# Minibinder mutations against an Spx/MgsR family regulator

This site posed the problem of gripping a surface of mixed chemistry: a strand offering backbone hydrogen bonds and aromatic side chains, flanked by loops and helices bearing polar, charged and aliphatic groups. The target was an Spx/MgsR family RNA polymerase-binding regulatory protein from Bacteria candidate phyla, and the binder was a 71-residue minibinder that met it with two helices. All structures and outcomes here came from computation, not from measurement.

Target sequence: MTTTIYGIPNCQTVQKALKWLDNNNIAYTFWDYKKLGIDKSHLEKWCNMHTWQKVLNQSGMMWRKASPEAKEKVIDQASAIEYMITTPTSIKRPIIESDSKIVIGFNPESYATIFG

Starting binder: ESVHQRFRDRFRRYFFELAEGASPRQRERLMEAQALYNRALVAAKRLGAGGELYRRLYDYFRRDLDRIVQQ

Each variant was made from, and compared with, the best design so far, called the parent sequence. Mutations are always in the binder, and target residues are identified as such.

## p.Arg27Gln + p.Asn38Ser

In helix 2, Arg27 lay against target Trp31 and Leu36 and hydrogen-bonded to the latter's backbone. Asn38 touched target Tyr28 and bonded to its backbone. The pair of mutations was expected to strengthen the complex greatly, and this variant became the parent sequence.

Gln27 only grazed the old partners, Ser38 kept the backbone bond, and binder His4 and Arg8 settled against target Asp22. Shorter side chains may have let the helices seat better, though neither mutation was tested alone.

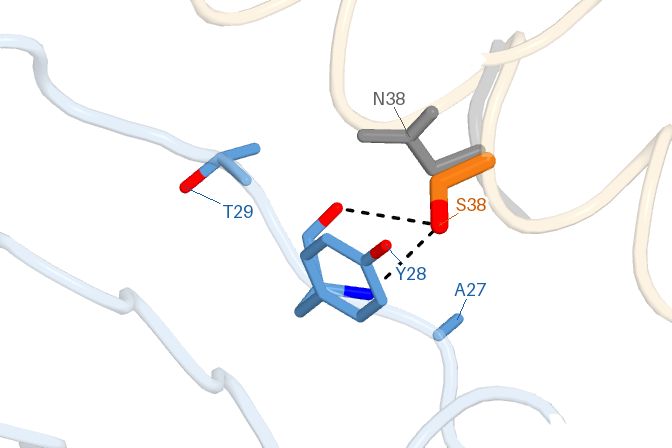
Close-up of p.Asn38Ser by target Ala27, Tyr28 and Thr29, with the old side chain gray, the new one orange and the target's residues blue. These views use one predicted model apiece and draw its polar contacts as dashes; the text follows the consensus of the predictions, so the two can differ.

## p.Gln34Ala + p.Arg46Thr

Gln34 rested on target Thr29 and hydrogen-bonded to the backbone of target Phe30, while Arg46, further along helix 2, touched target Asn25. With both replaced, affinity was predicted to decrease sharply.

Ala34 could not make the bond, Thr46 had no steady contact, and helix 1 lost contacts with target Asp22 and Phe30. Either shortening could have been responsible.

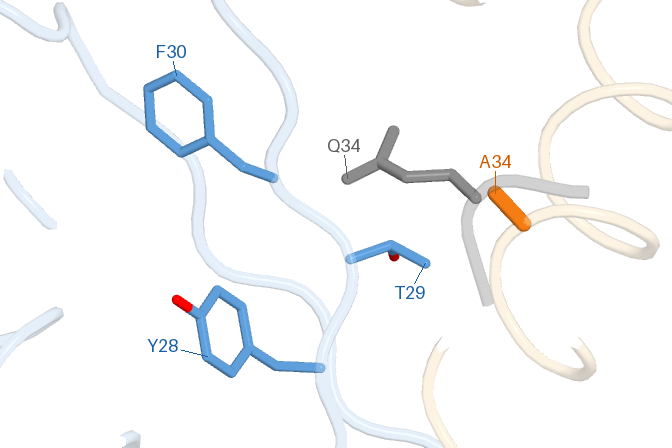
p.Gln34Ala beside target Tyr28, Thr29 and Phe30.

## p.Phe16Val + p.Met31Gln

Phe16, in helix 1, spread across target Phe30, Trp31, Asp32, Lys35 and Leu36. Met31, in helix 2, covered target Thr29 and Trp31. With these mutations introduced, modelled affinity held about steady, and the parent sequence stayed.

Val16 retained only target Lys35 and Gln31 only target Trp31. However, binder Phe15 and Gln27 reached target Trp31, and Glu20 reached target Leu36, so neighbours apparently made up the difference.

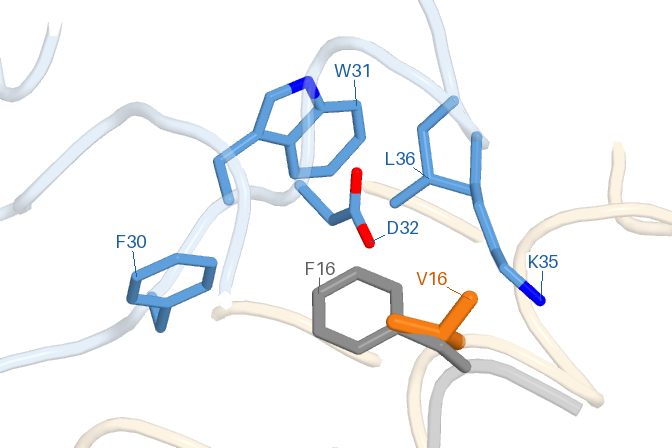
p.Phe16Val among target Phe30, Trp31, Asp32, Lys35 and Leu36.

## p.Met31Arg + p.Arg46Tyr

Met31 lay over target Thr29 and Trp31, and Arg46 met target Asn25. When these mutations entered the parent sequence, predicted binding declined steeply.

Arg31 kept both partners, but Tyr46 found no lasting contact, and binder His4 and Arg8 lost their packing against target Asp22. Placing a charge by the target's indole ring and losing Arg46 were both plausible costs.

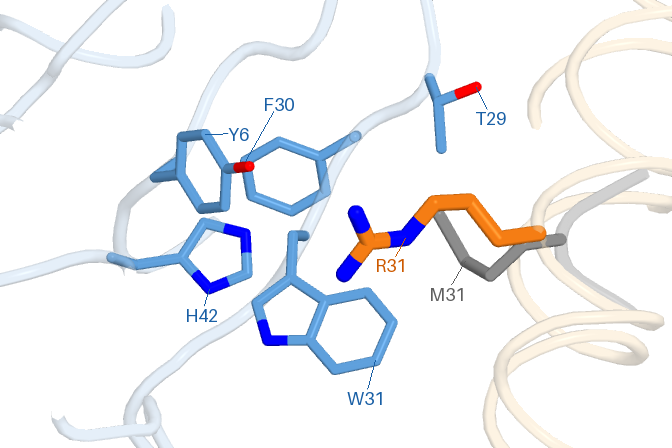
p.Met31Arg near target Tyr6, Thr29, Phe30, Trp31 and His42.

## p.Glu20Asp + p.Val42Asn

Glu20, in helix 1, leaned on target Lys35, and Val42, in helix 2, sat against the target's loop at Asn25 and Ala27. Adding these mutations was expected to make binding much weaker.

Asp20 scarcely reached the lysine, and Asn42 exchanged nonpolar packing for a backbone bond to target Asn25. The binder shifted, gaining polar contacts near that loop while losing contacts with target Phe30 and Trp31. The new hydrogen bonds seemingly did not repay the lost packing.

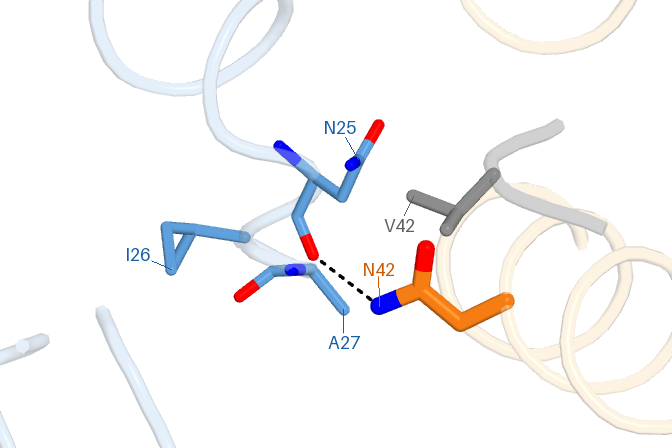
p.Val42Asn at target Asn25, Ile26 and Ala27.

## p.Arg39Val

Arg39, in helix 2, only brushed target Ala27. Benchmarked against the parent sequence, the valine variant ranked lower for predicted binding.

Val39 brushed the same residue, so local contacts did not explain the drop. Farther away, binder His4 lost target Asp22 and Arg12 lost target Phe30.

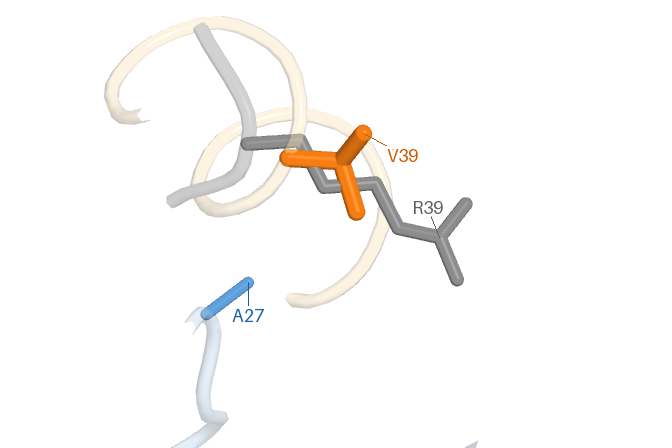
p.Arg39Val next to target Ala27.

## p.Arg39Leu

This mutation replaced the same arginine, with its faint contact to target Ala27. Leucine here was expected to weaken the complex.

Leu39 sat more fully against the alanine, yet binder His4 and Arg8 lost packing with target Asp22. Since both nonpolar replacements fared worse, arginine's charge or polarity may have mattered more than direct contact.

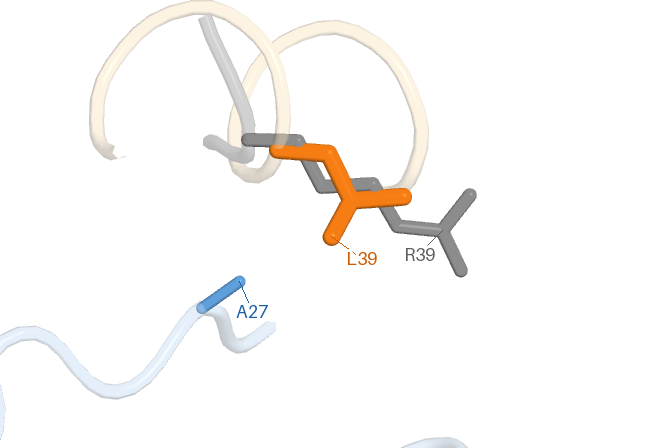
p.Arg39Leu next to target Ala27.

## p.Arg46Asn

Arg46 extended to Asn25 in the target's loop. In the event of a change to asparagine, the prediction was that affinity would decrease.

Asn46 hardly reached that residue, and binder His4 lost target Asp22. This single mutation suggested that arginine's reach or charge was useful, and that its removal had contributed to the earlier paired losses.

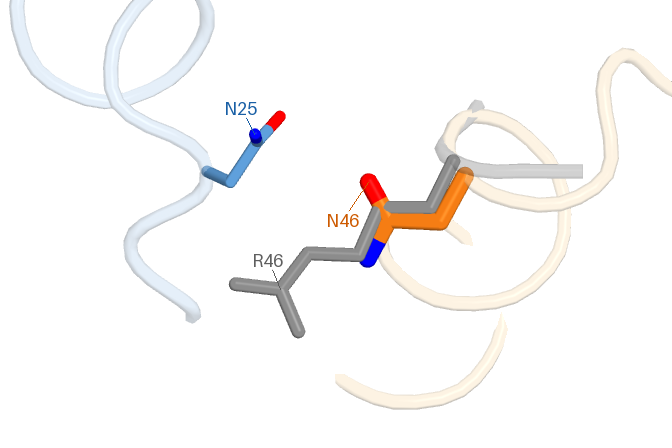
p.Arg46Asn facing target Asn25.

## p.Phe16Trp + p.Arg46Glu

Phe16 occupied the target patch between Phe30 and Leu36, and Arg46 touched target Asn25. With tryptophan and glutamate introduced, computed affinity fell a long way.

Trp16 kept all the phenylalanine's partners, but binder Arg12 and Ala19 lost target Phe30 and Leu36, respectively, and Glu46 made only glancing contact. The larger ring may have propped helix 1 away, although the charge reversal could also explain the decline.

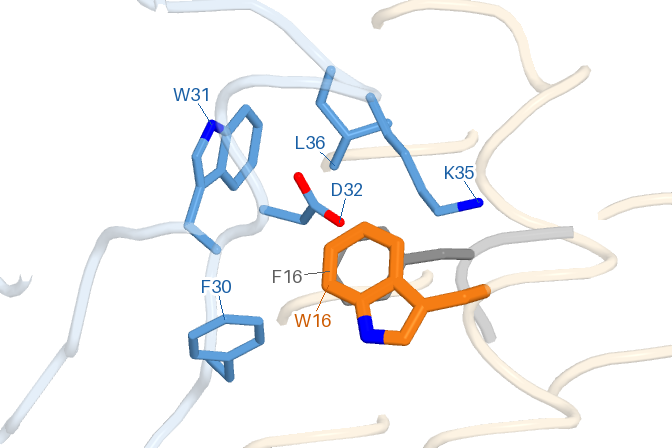
p.Phe16Trp among target Phe30, Trp31, Asp32, Lys35 and Leu36.

## p.Phe16Tyr

This mutation added a hydroxyl to the ring that touched target Phe30, Trp31, Asp32, Lys35 and Leu36. Once it was introduced, modelled binding declined markedly.

Tyr16 hydrogen-bonded to the backbone of target Phe30 and Asp32 but lost target Trp31. The site probably had little room for a longer side chain, and the bonds may not have offset the cost of stripping water from the hydroxyl.

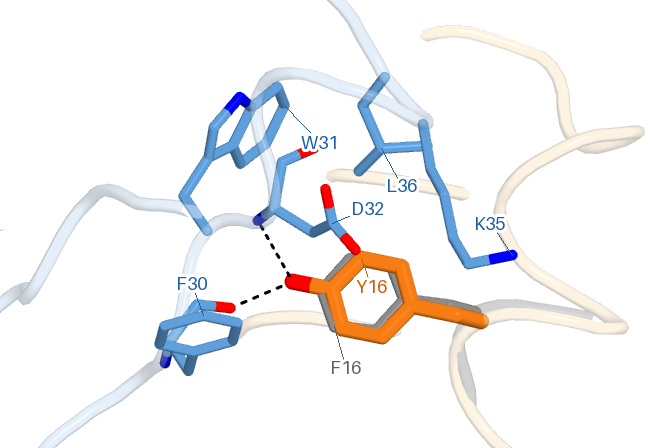
p.Phe16Tyr among target Phe30, Trp31, Asp32, Lys35 and Leu36.

## p.Glu20Gln + p.Arg46His

Glu20 lay along target Lys35, and Arg46 along target Asn25. Adding this pair was predicted to make binding far weaker.

Gln20 preserved the contact, without a negative charge to complement the lysine. His46 fell almost out of reach of its partner, and binder His4 lost target Asp22. The result fitted a preference for Arg46 but did not isolate it.

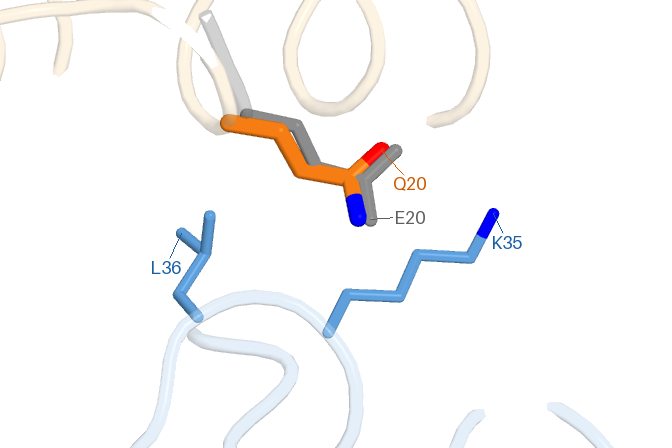
p.Glu20Gln near target Lys35 and Leu36.

## p.Arg8Glu + p.Ser38Trp

Arg8, in helix 1, formed a salt bridge with target Asp22, and Ser38 bonded to the backbone of target Tyr28. This variant ranked far below the parent sequence for predicted binding.

No reliable binding arrangement emerged. Glutamate would be expected to repel the aspartate, and tryptophan to crowd the serine's space, so either might have disrupted docking.

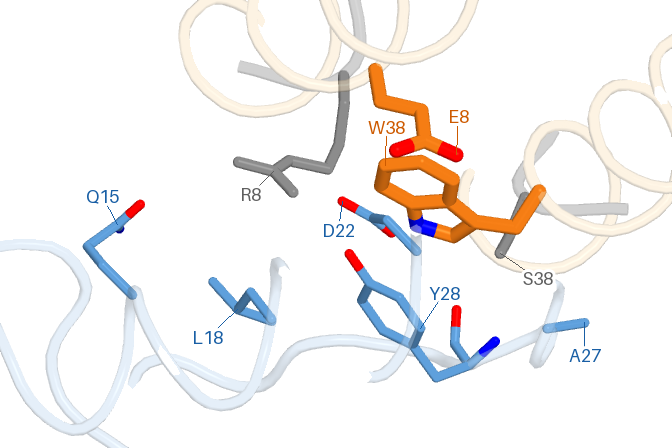
p.Arg8Glu + p.Ser38Trp with target Gln15, Leu18, Asp22, Ala27 and Tyr28.

## p.Met31Glu

Met31 provided a flexible, largely nonpolar cover for target Thr29 and Trp31. Glutamate in its place was expected to weaken the complex severely.

The binder could no longer be placed with confidence. Neutral glutamine had been tolerated alongside p.Phe16Val, which pointed to the cost of burying a negative charge against this patch.

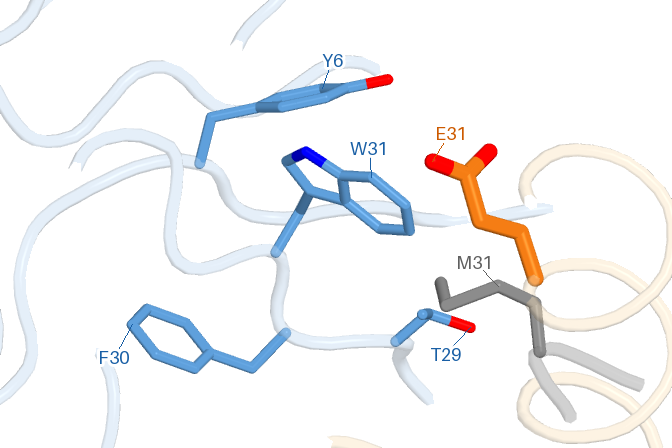
p.Met31Glu near target Tyr6, Thr29, Phe30 and Trp31.

## p.Arg8Lys + p.Gln34Arg

Arg8 paired with target Asp22, while Gln34 touched target Thr29 and bonded to the backbone of target Phe30. With both changed, affinity was predicted to decrease drastically.

The modelled placement was again unreliable. Lysine kept the charge but lacked arginine's forked hydrogen-bonding group, and Arg34 lacked glutamine's compact amide. Their separate effects remained unknown.

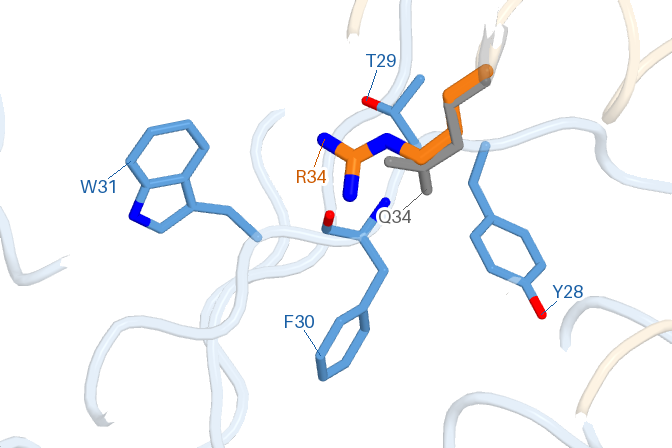
p.Gln34Arg, with the variant laid onto the parent sequence's pose, by target Tyr28, Thr29, Phe30 and Trp31.

## p.Arg12Ala

Arg12 stretched from helix 1 across target Pro9 and Phe30. With alanine introduced, predicted affinity fell.

Ala12 made no persistent contact, and new contacts from binder Arg8 and Gln27 did not compensate. Arginine's long side chain had probably served as packing surface for the two rings.

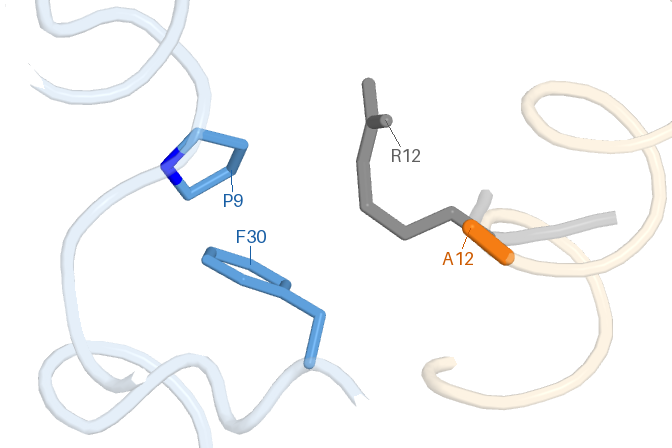
p.Arg12Ala opposite target Pro9 and Phe30.

## p.Phe16Thr

Phe16 still spanned target Phe30, Trp31, Asp32, Lys35 and Leu36. When threonine was introduced, computed binding improved, and this variant became the parent sequence.

Thr16 touched only target Lys35 and Leu36. Binder His4 lost target Asp22, but Phe15 gained target Trp31, Glu20 gained target Leu36, and Arg8 settled against target Tyr28. As with valine, a small branched side chain seemed to let neighbours close in, whereas the larger rings had accompanied predicted losses.

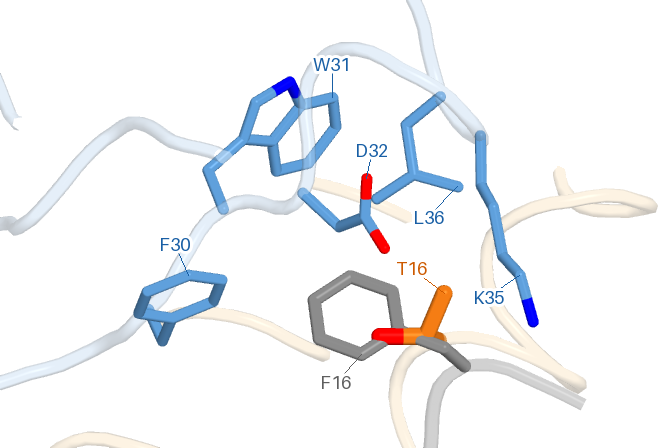
p.Phe16Thr among target Phe30, Trp31, Asp32, Lys35 and Leu36.

## p.Ala19Trp + p.Ser38Ile

Ala19, in helix 1, nestled against target Leu36. Ser38 touched target Ala27 and bonded to the backbone of target Tyr28. Adding these mutations was expected to make binding much weaker.

No dependable pose was found. Both mutations put bulk where small residues had fitted, and isoleucine also removed the hydroxyl, so either could have kept the surfaces apart.

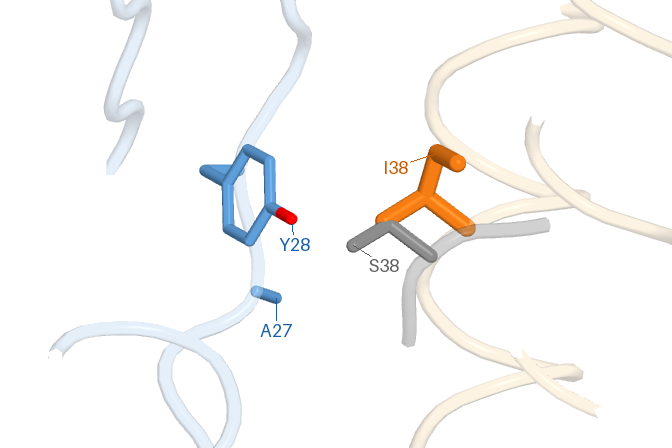
p.Ser38Ile beside target Ala27 and Tyr28.

## p.Glu20Ser + p.Ala35Arg

Glu20 now rested on target Leu36, and Ala35, in helix 2, just skimmed target Thr29. Benchmarked against the parent sequence, this variant ranked about equally for predicted binding and was not carried forward.

Ser20 nearly lost the leucine, while Arg35 reached target Thr2 and Thr29. A loss and a gain may have cancelled, or neither mattered much.

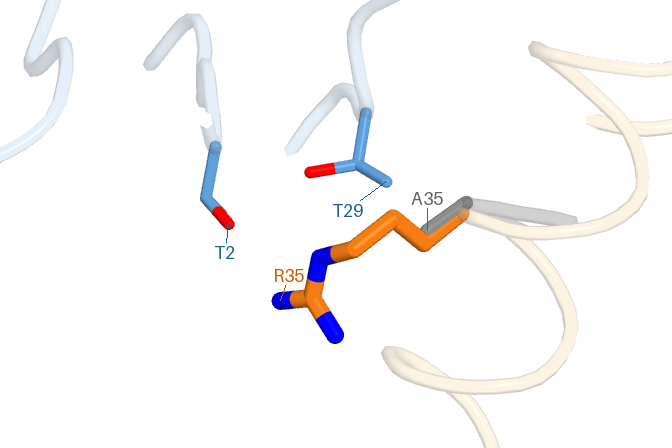
p.Ala35Arg by target Thr2 and Thr29.

## p.Ala19Pro

Ala19 presented its methyl group to target Leu36. Proline was expected to leave the strength of the complex about unchanged, and the parent sequence was retained.

Pro19 made only marginal contact, and the binder shifted. Arg8 traded target Tyr28 for hydrogen bonds to target Asn25 and Ile26, His4 also bonded to that asparagine, and Arg12 left target Pro9. Proline may have distorted the helix, with the new bonds balancing the losses.

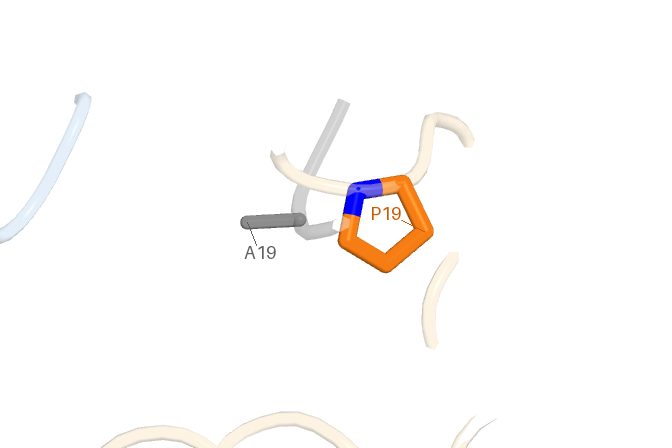
p.Ala19Pro, with the old binder laid onto the new pose and no target residue close enough to be drawn.

## Final design: p.Phe16Thr + p.Arg27Gln + p.Asn38Ser

The best design had a confidently modelled interface and ranked far above the start for predicted binding.

Final binder: ESVHQRFRDRFRRYFTELAEGASPRQQERLMEAQALYSRALVAAKRLGAGGELYRRLYDYFRRDLDRIVQQ

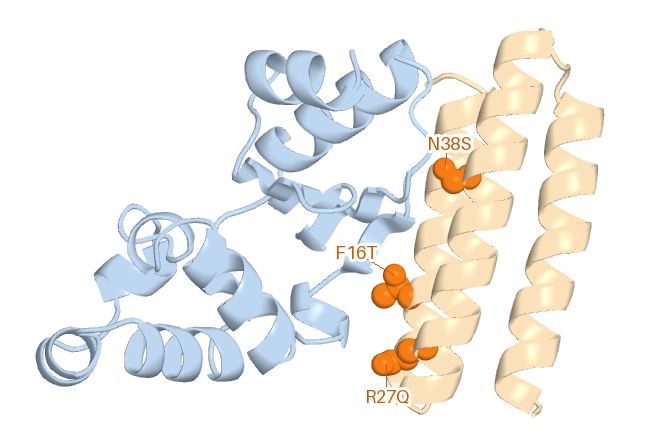
The whole final complex, with the target pale blue, the binder pale orange and side chains that differ from the start as orange spheres.

## What the target wanted from a binder

In helix 1, the predictions favored Arg8 paired with target Asp22, a long Arg12 over target Pro9 and Phe30, and a small Thr16 that let Phe15 reach target Trp31. Ala19 and Glu20 met target Leu36, with some tolerance for substitution.

In helix 2, they favored an uncharged residue such as Met31 over target Trp31, with Gln27 nearby, and Gln34 and a small Ser38 bonding to the target's backbone. Nonpolar Val42, Lys45 (never varied) and Arg46 held the region around target Asn25. The evidence for binder positions 8, 27, 34, 38 and 42 came only from paired mutations.

The predictions disfavored enlarging the ring at binder position 16, charge at 31, bulk at 19 or 38, nonpolar replacements for Arg39, and every tested replacement of Arg46. Overall, they favored a close fit of both helices over extra contacts from any one side chain.